Our target was a DUF2004 domain-containing protein from an unclassified Hahella, possibly just one domain of it: MGIDIFGQIDPNNLEKYYEGTVVINGVEVEVDLNLESDELEKGDFEVISTFVDSLESYANRAFSAISNDFDQGEESEAARFYLQHHLDAFSEEETKAVFGNTPINKESFMKALSLHRIGLYPEDEEAFAVFDVQFSADITHYLLAVVFNLAGQVTYISVES

We began with this 74-residue minibinder: SLEELIERFFERIGNKNVASALKRERLRSEAKGFSPEEARAAFIEAALIQLKYLYWKTGDERYRRLYDEVAAAR

Structure prediction before any mutation:
Amino acid sequence: MGIDIFGQIDPNNLEKYYEGTVVINGVEVEVDLNLESDELEKGDFEVISTFVDSLESYANRAFSAISNDFDQGEESEAARFYLQHHLDAFSEEETKAVFGNTPINKESFMKALSLHRIGLYPEDEEAFAVFDVQFSADITHYLLAVVFNLAGQVTYISVES
Amino acid sequence: SLEELIERFFERIGNKNVASALKRERLRSEAKGFSPEEARAAFIEAALIQLKYLYWKTGDERYRRLYDEVAAAR
Repeated sequence: MGIDIFGQIDPNNLEKYYEGTVVINGVEVEVDLNLESDELEKGDFEVISTFVDSLESYANRAFSAISNDFDQGEESEAARFYLQHHLDAFSEEETKAVFGNTPINKESFMKALSLHRIGLYPEDEEAFAVFDVQFSADITHYLLAVVFNLAGQVTYISVES
Repeated sequence: SLEELIERFFERIGNKNVASALKRERLRSEAKGFSPEEARAAFIEAALIQLKYLYWKTGDERYRRLYDEVAAAR
């Protein structure tokens, strides 16, 4: 069995971890496959392959989910916390590195985010795929994690590390 | 251990999203070949940001108290 970005996956000698890269909107993004079981059924393999074929679409959906969450204001699940956490911790120099000389608002917040990594966890239906979005990795290790279920729906956003 | 304290706390709370995040952290540590000390540090950092986030979200002092205890003991 093969998925281009992961190479050959041998069901008789299944590894716990596979990784590769994909280009999304002109940017190279790390993708990994995380397995707990010794077995991967053909149906599971095809679900993974189908999801991987649509990563750009899911990435766009992940950014939309963050944007919509930010618009919730005080009801935000994660995006407002992510911003506030960093503003509380940032020096003036770090703030300038992330936001430049622009006012800090939704537009500058969303512009400062980039997709860092995509994790696939096919044995977890509720957290099948996790899109790790962040400010510059040179400045922070904290992530906005956008979590997709097996059906390709965003189930929640959290702040992770 | 501190890790067991953290795991028991989140089991009692029953927060499936946090449990999933902490499990993902353990899987990545294993996949990356972290030493036991590196894996422990990564797990504790993952737990600390979850506690801070949950306190921010809910105002529940149990999250803040555990955060302070874990941060002091790491």

The binder's second helix lay across the target's Tyr17, Glu36, Tyr121, Tyr156 and Glu160, a mixture of aromatic rings and acids. Its third helix met the target's helical Phe81 and His85, the loop around Glu77, and the strand carrying Val159. All the structures and binding effects here were computed, and none has been tested experimentally.

Each candidate was compared with the parent sequence, meaning the best design up to that point. Substitutions always refer to the binder.

With N17K, in the second helix, predicted binding improved. Asparagine had rested against the target's Tyr156. Lysine kept that contact and added a salt bridge to Glu77, so its length and positive charge plausibly helped. Elsewhere, the binder's Lys57 gained a hydrogen bond to the target's Ser76 backbone. This became the parent sequence.

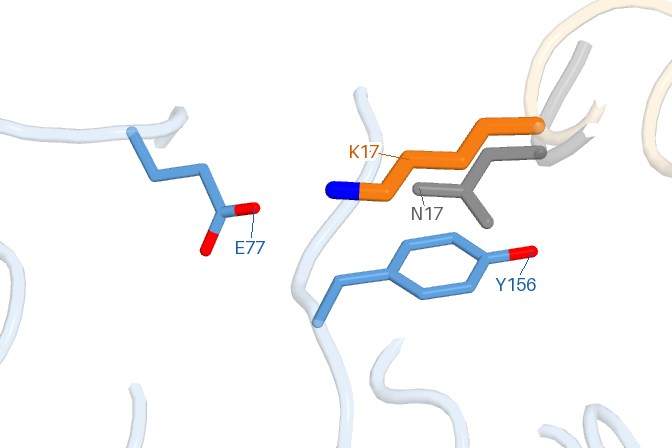
N17K beside the target's Glu77 and Tyr156, with the old side chain gray, the new one orange and target residues blue. The close-ups each come from a single predicted structure, whose polar contacts are dashed; the text follows the consensus of the predictions, so the two can differ.

Next came K17M, K23N, R24I and W56I together: a probable severe impairment. The parent's Lys17, Lys23 and Arg24 had formed salt bridges with the target's Glu77, Glu36 and Glu160, while Trp56 lay against Phe81. The candidate could not be placed reliably on the target. Losing those charges and a large ring may have been too much, though no single substitution could be blamed.

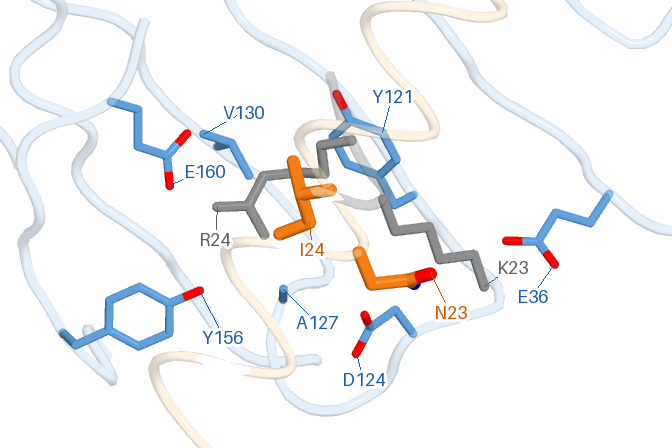
R24I and K23N, with target residues including Glu36, Tyr121 and Glu160.

Once K17R was introduced, the binder was predicted to be neither tighter nor weaker. Arginine, also long and positive, reproduced lysine's salt bridge to the target's Glu77 and its packing on Tyr156. Lysine stayed.

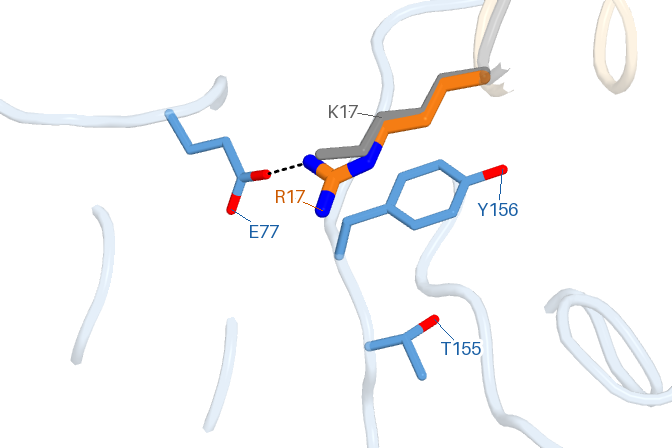
K17R beside the target's Glu77, Thr155 and Tyr156.

If A46L were made, the models suggested, binding would probably be improved. This third-helix alanine had only grazed the target's Ser161. Leucine packed against Glu160, and its backbone hydrogen-bonded to Ser161, while the neighboring binder residue Glu45 gained contacts with the target's His141 and Tyr142. The larger side chain may have filled spare room and settled this stretch of helix. It was carried forward.

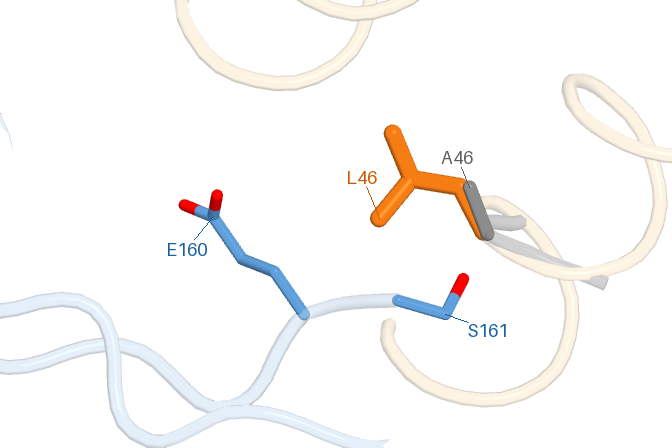
A46L beside the target's Glu160 and Ser161.

Due to E3Q, L27M, E45D and Y53R together, the modeled interaction was reinforced. Position 3, in the first helix, had no lasting target contact either way. At 27, leucine had touched the target's Tyr121, and flexible methionine also reached Asn34 and Glu36. Asp45 kept glutamate's hydrogen bonds to the target's His141 and Tyr142 and added one to Ser161. Arg53 preserved tyrosine's bond to the Glu77 backbone and its packing on Phe81, and also lay against Ala78 and Val159.

The binder's Trp56 now reached Ser76 and Arg80, and its Lys57 bonded to the Glu75 backbone, although Lys17 lost its salt bridge. Broader contact may explain the gain, but the credit belonged to the group. All four substitutions entered the parent sequence.

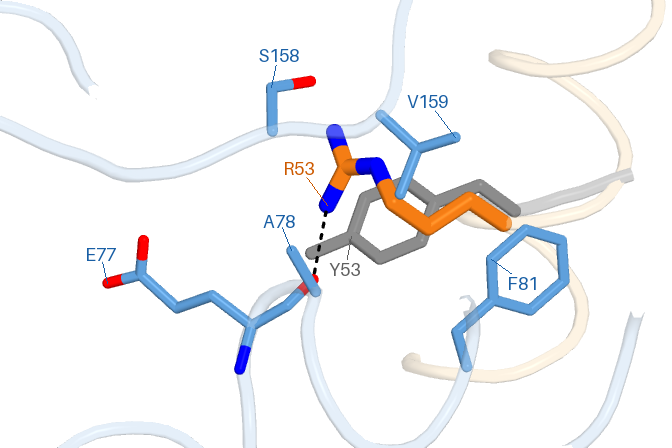
Y53R among target residues including Glu77, Ala78, Phe81 and Val159.

With K17R, K32L, E38Q and Q50S, predicted binding held steady. Arg17 stayed on the target's Tyr156 and added a hydrogen bond to the Thr155 backbone. Leu32 gave up lysine's hydrogen bond to Tyr17 and salt bridge to Glu19, and the shorter Ser50 lost glutamine's bonds to Ser158 and the Val159 backbone. Position 38 remained out of contact. Either those polar links mattered little or the changes offset one another, and the parent sequence stood.

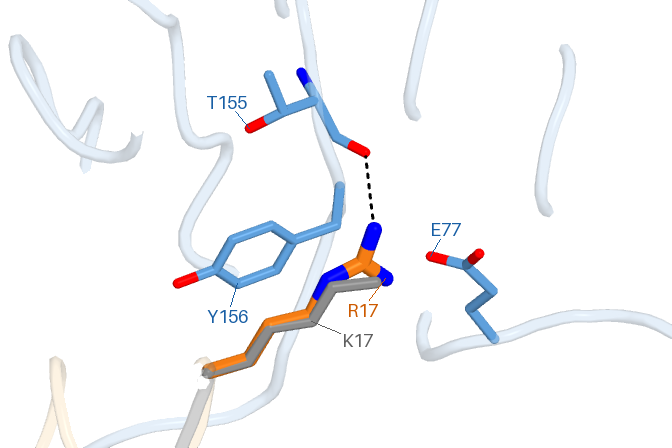
K17R with the target's Glu77, Thr155 and Tyr156.

K57G, late in the third helix, was a probable wash. Glycine lost lysine's hydrogen bond to the target's Glu75 backbone, and the binder's Trp56 slipped off Ser76. A bond made by a flexible side chain at the rim may be worth little when water can replace it. Lysine was retained.

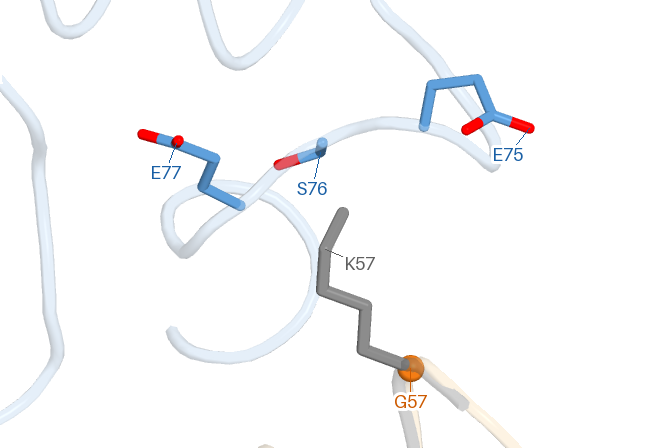
K57G beside the target's Glu75, Ser76 and Glu77.

Once A31V was in place, the expected affinity was about the same. Both residues packed on the target's Tyr17 from the second helix. Valine's extra bulk found no new partner, and the binder's Lys32 lost its hydrogen bond to that tyrosine. Alanine appeared sufficient, and it remained.

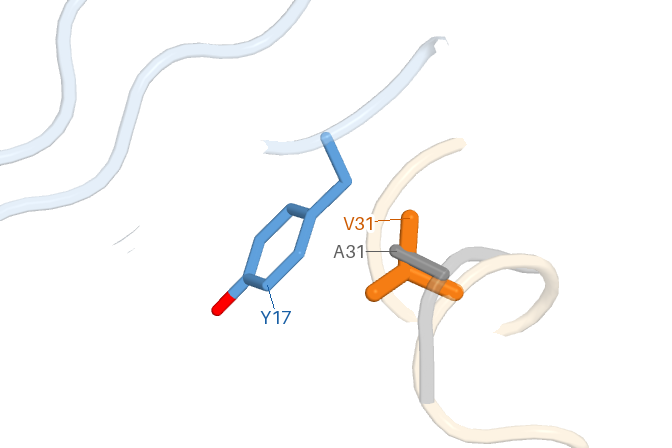
A31V against the target's Tyr17.

If R53Q were made, binding would probably be untouched. Glutamine lost arginine's contacts with the target's Ala78 and the Glu77 backbone, but still packed on Phe81 and Val159 and bonded to the latter's backbone. Meanwhile the binder's Lys17 recovered its salt bridge to Glu77, perhaps in compensation. The parent sequence was unchanged.

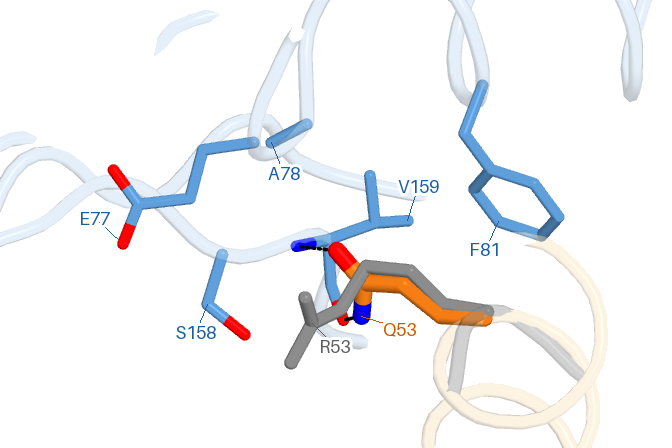
R53Q among target residues including Glu77, Phe81 and Val159.

Under R53A, too, the modeled interaction was undisturbed. Of arginine's partners, alanine kept only the target's Phe81, and the binder's Lys17 again paired with Glu77. Position 53 therefore seemed to need neither charge nor length in this background, which cautioned against crediting the earlier group's gain to arginine. With nothing gained, Arg53 stayed.

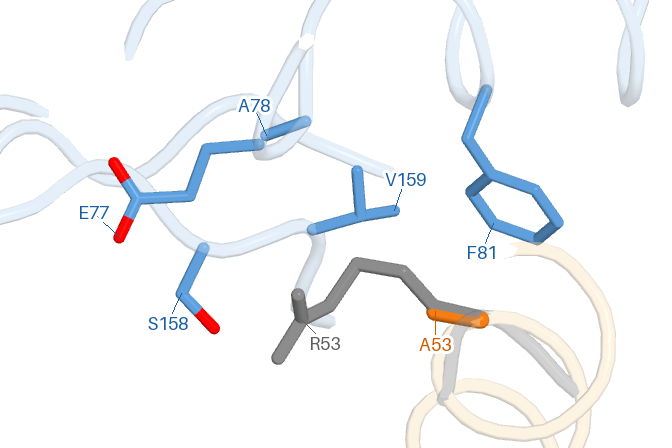
R53A among target residues including Glu77, Ala78 and Phe81.

With K17R, A21L, R24Y and L46F, predicted binding weakened sharply. Arg17 and Phe46 kept their predecessors' contacts, while position 21 moved from the target's Glu160 to Tyr156. Arg24 had lain against the target's Tyr121 and Val130 and formed a salt bridge with Glu160. Tyrosine lost all of that, turning toward Asp124 and Ala127. This made it a reasonable suspect, although the added bulk at 21 or 46 could also have contributed. The candidate was dropped.

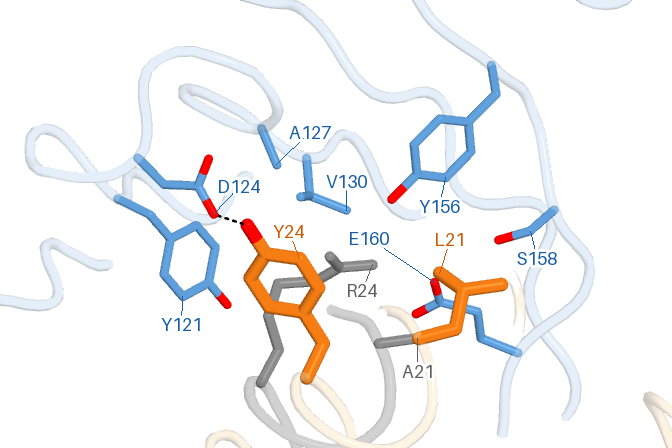
R24Y and A21L, with target residues including Tyr121, Asp124, Tyr156 and Glu160.

K57H came out as a probable wash. The shorter histidine only brushed the target's Glu75 and Ser76, without lysine's backbone hydrogen bond, and the binder's Arg53 lost its bond to Glu77. As with glycine, the link from position 57 looked dispensable, and the parent sequence stood.

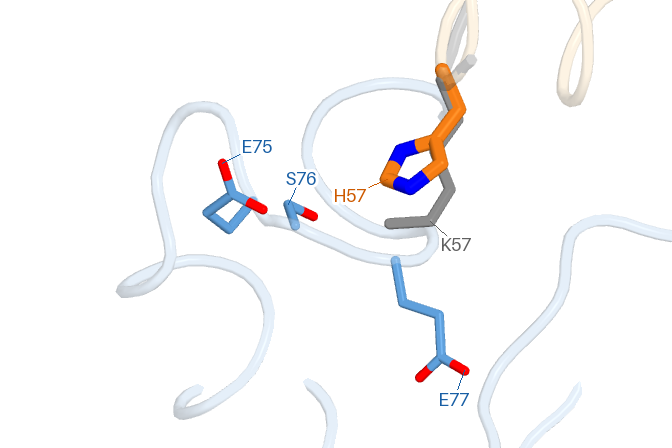
K57H beside the target's Glu75, Ser76 and Glu77.

Once R24Y, K32R, L46N and R53I were introduced, the candidate became a weaker binder in the predictions. Tyr24 touched the target's Tyr121 and Ala127 and bonded to Asp124, but again lacked Val130 and the Glu160 salt bridge. Arg32 held neither of lysine's partners, Tyr17 and Glu19. Asn46 bonded to Ser161 but lost leucine's packing on Glu160, and Ile53 kept Phe81 and Val159 while losing Glu77 and Ala78. Since changes at 32 and 53 had been tolerated before, the loosened hold on Glu160 seemed the likelier cause. None was kept.

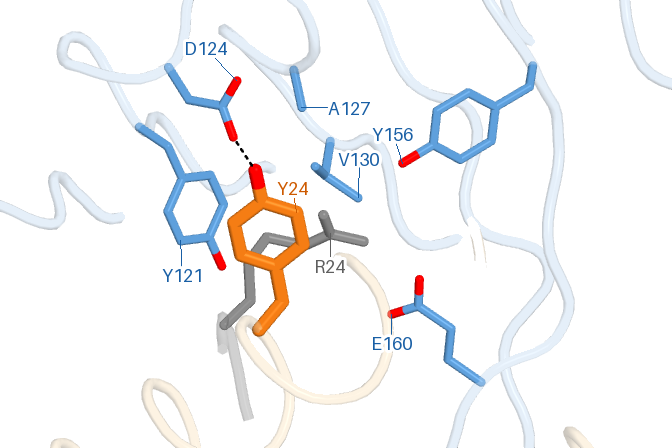
R24Y among target residues including Tyr121, Asp124, Ala127 and Glu160.

If Q50V were made, binding would probably be much as before. Glutamine had hydrogen-bonded from the third helix to the target's Ser158 and the Val159 backbone. Valine's side chain cannot make such bonds, and it scarcely reached Val159. This echoed the serine result and suggested that they added little. Glutamine remained.

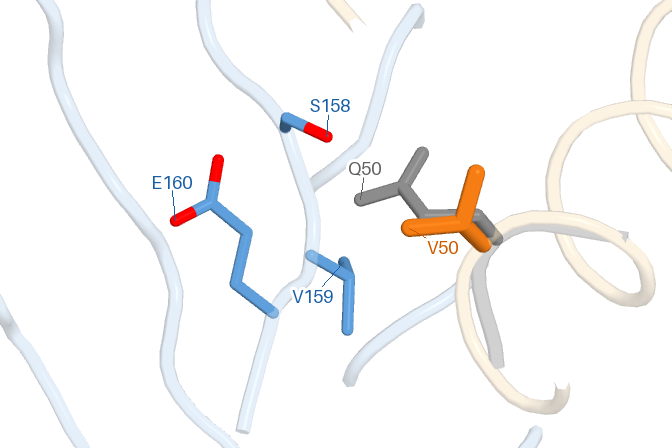
Q50V beside the target's Ser158, Val159 and Glu160.

K17R, tried alone in the current parent sequence, left the computed interaction undisturbed. Arginine packed on the target's Tyr156, as lysine did, and added a hydrogen bond to the Thr155 backbone. That brought no evident benefit, so lysine was kept.

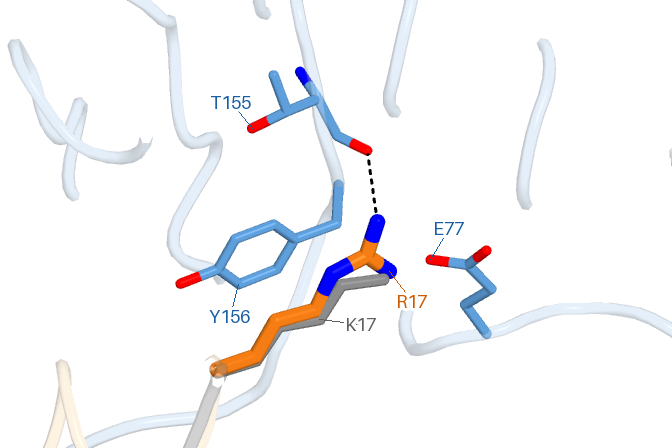
K17R near the target's Glu77, Thr155 and Tyr156.

With K17Q, A21R, K52F and R53K, predicted binding weakened greatly. Gln17 still packed on the target's Tyr156, and Arg21 added to alanine's Glu160 contact a salt bridge and a bond to the Ser161 backbone. Phe52 kept Phe81 but lost lysine's packing and hydrogen bond with His85, while Lys53 kept only Phe81. Crowding at 21 or 52 was conceivable, but the contacts did not clearly explain so large a drop. The candidate was set aside.

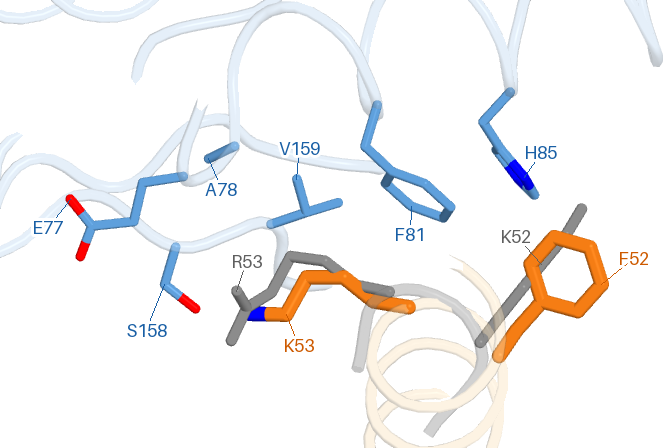
R53K and K52F, with target residues including Glu77, Phe81 and His85.

K23H was a probable wash. In the second helix, lysine had packed against the target's Glu36 and formed a salt bridge with it. Histidine kept the packing and offered a hydrogen bond instead, so a polar partner appeared to be enough. Lys23 stayed.

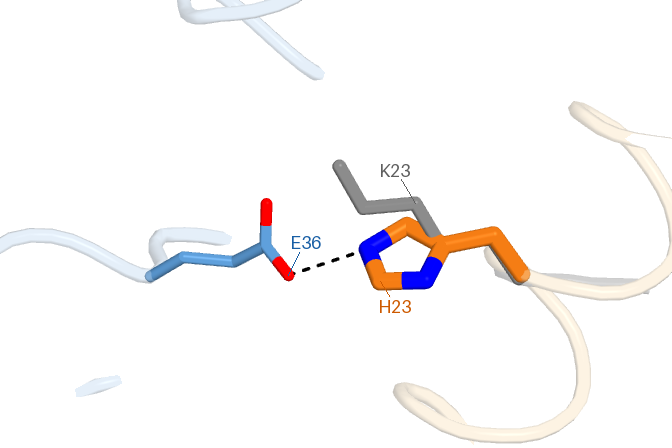
K23H against the target's Glu36.

Once K23M, R24Y, M27Q and I49A were introduced, the binder was expected to be far weaker. No dependable bound arrangement emerged, so we could read only what had been removed. Lys23 and Arg24 had paired with the target's Glu36 and Glu160, Met27 had covered Asn34, Glu36 and Tyr121, and Ile49 had nestled among Phe81, His85, Tyr142 and Val159. Stripping charge and nonpolar surface across both helices plausibly explained the result, and the parent sequence stood.

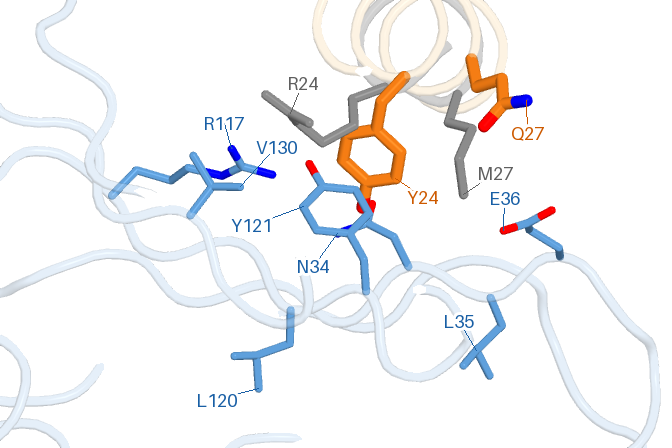
R24Y and M27Q laid onto the parent's pose, with target residues including Asn34, Glu36, Tyr121 and Val130.

If K52N were made, binding would probably be unaffected. The shorter asparagine still touched the target's Phe81 but lost lysine's packing and hydrogen bond with His85. Losing that link was therefore unlikely, by itself, to explain the drop in the candidate carrying K52F. Lysine was retained.

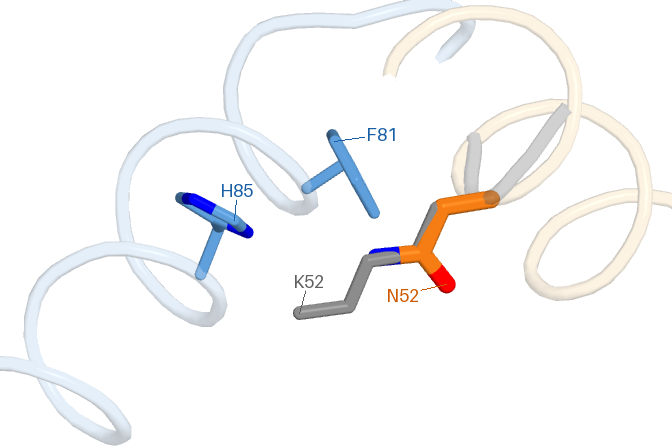
K52N beside the target's Phe81 and His85.

The best design overall thus carried E3Q, N17K, L27M, E45D, A46L and Y53R. It had a confidently modeled interface and was predicted to bind far better than the starting design.

Its sequence was: SLQELIERFFERIGNKKVASALKRERMRSEAKGFSPEEARAAFIDLALIQLKRLYWKTGDERYRRLYDEVAAAR

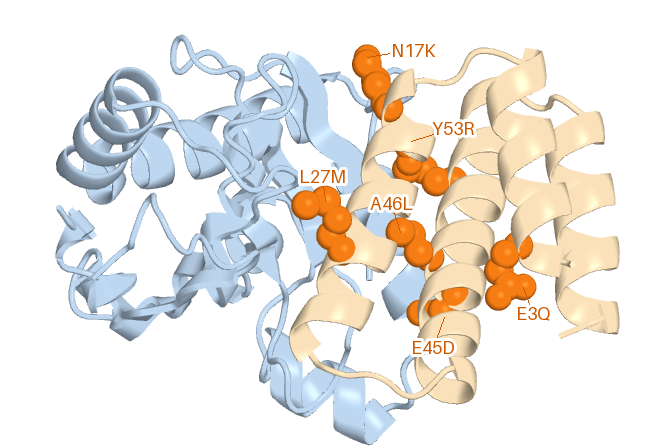
The final complex, with the target pale blue, the binder pale orange and side chains that differ from the start as orange spheres.

So what did this target want? In the second helix, the predictions favored lysine or arginine at binder position 17, against the target's Tyr156, and a polar partner for Glu36 at 23. They also favored keeping Arg24, whose long stem lay on Tyr121 and Val130 while its charge met Glu160. Every candidate that replaced it fared worse, though always alongside other substitutions.

In the third helix, the clearest preference was leucine over alanine at 46, against the target's Glu160. The binder's Ile49 and Trp56 supplied nonpolar bulk around Phe81 and looked worth preserving, although neither was changed alone. Met27, by the target's Tyr121, and Asp45, by His141, Tyr142 and Ser161, were favored only as part of a group. Binder positions 31, 50, 52, 53 and 57 each tolerated single substitutions, so their side chains seemed less critical.

The predictions argued against removing several salt bridges and nonpolar contacts at once and, more tentatively, against tyrosine at 24 or a large residue at 21. They favored a binder that covered the target's aromatic rings while keeping long, positive side chains near its glutamates.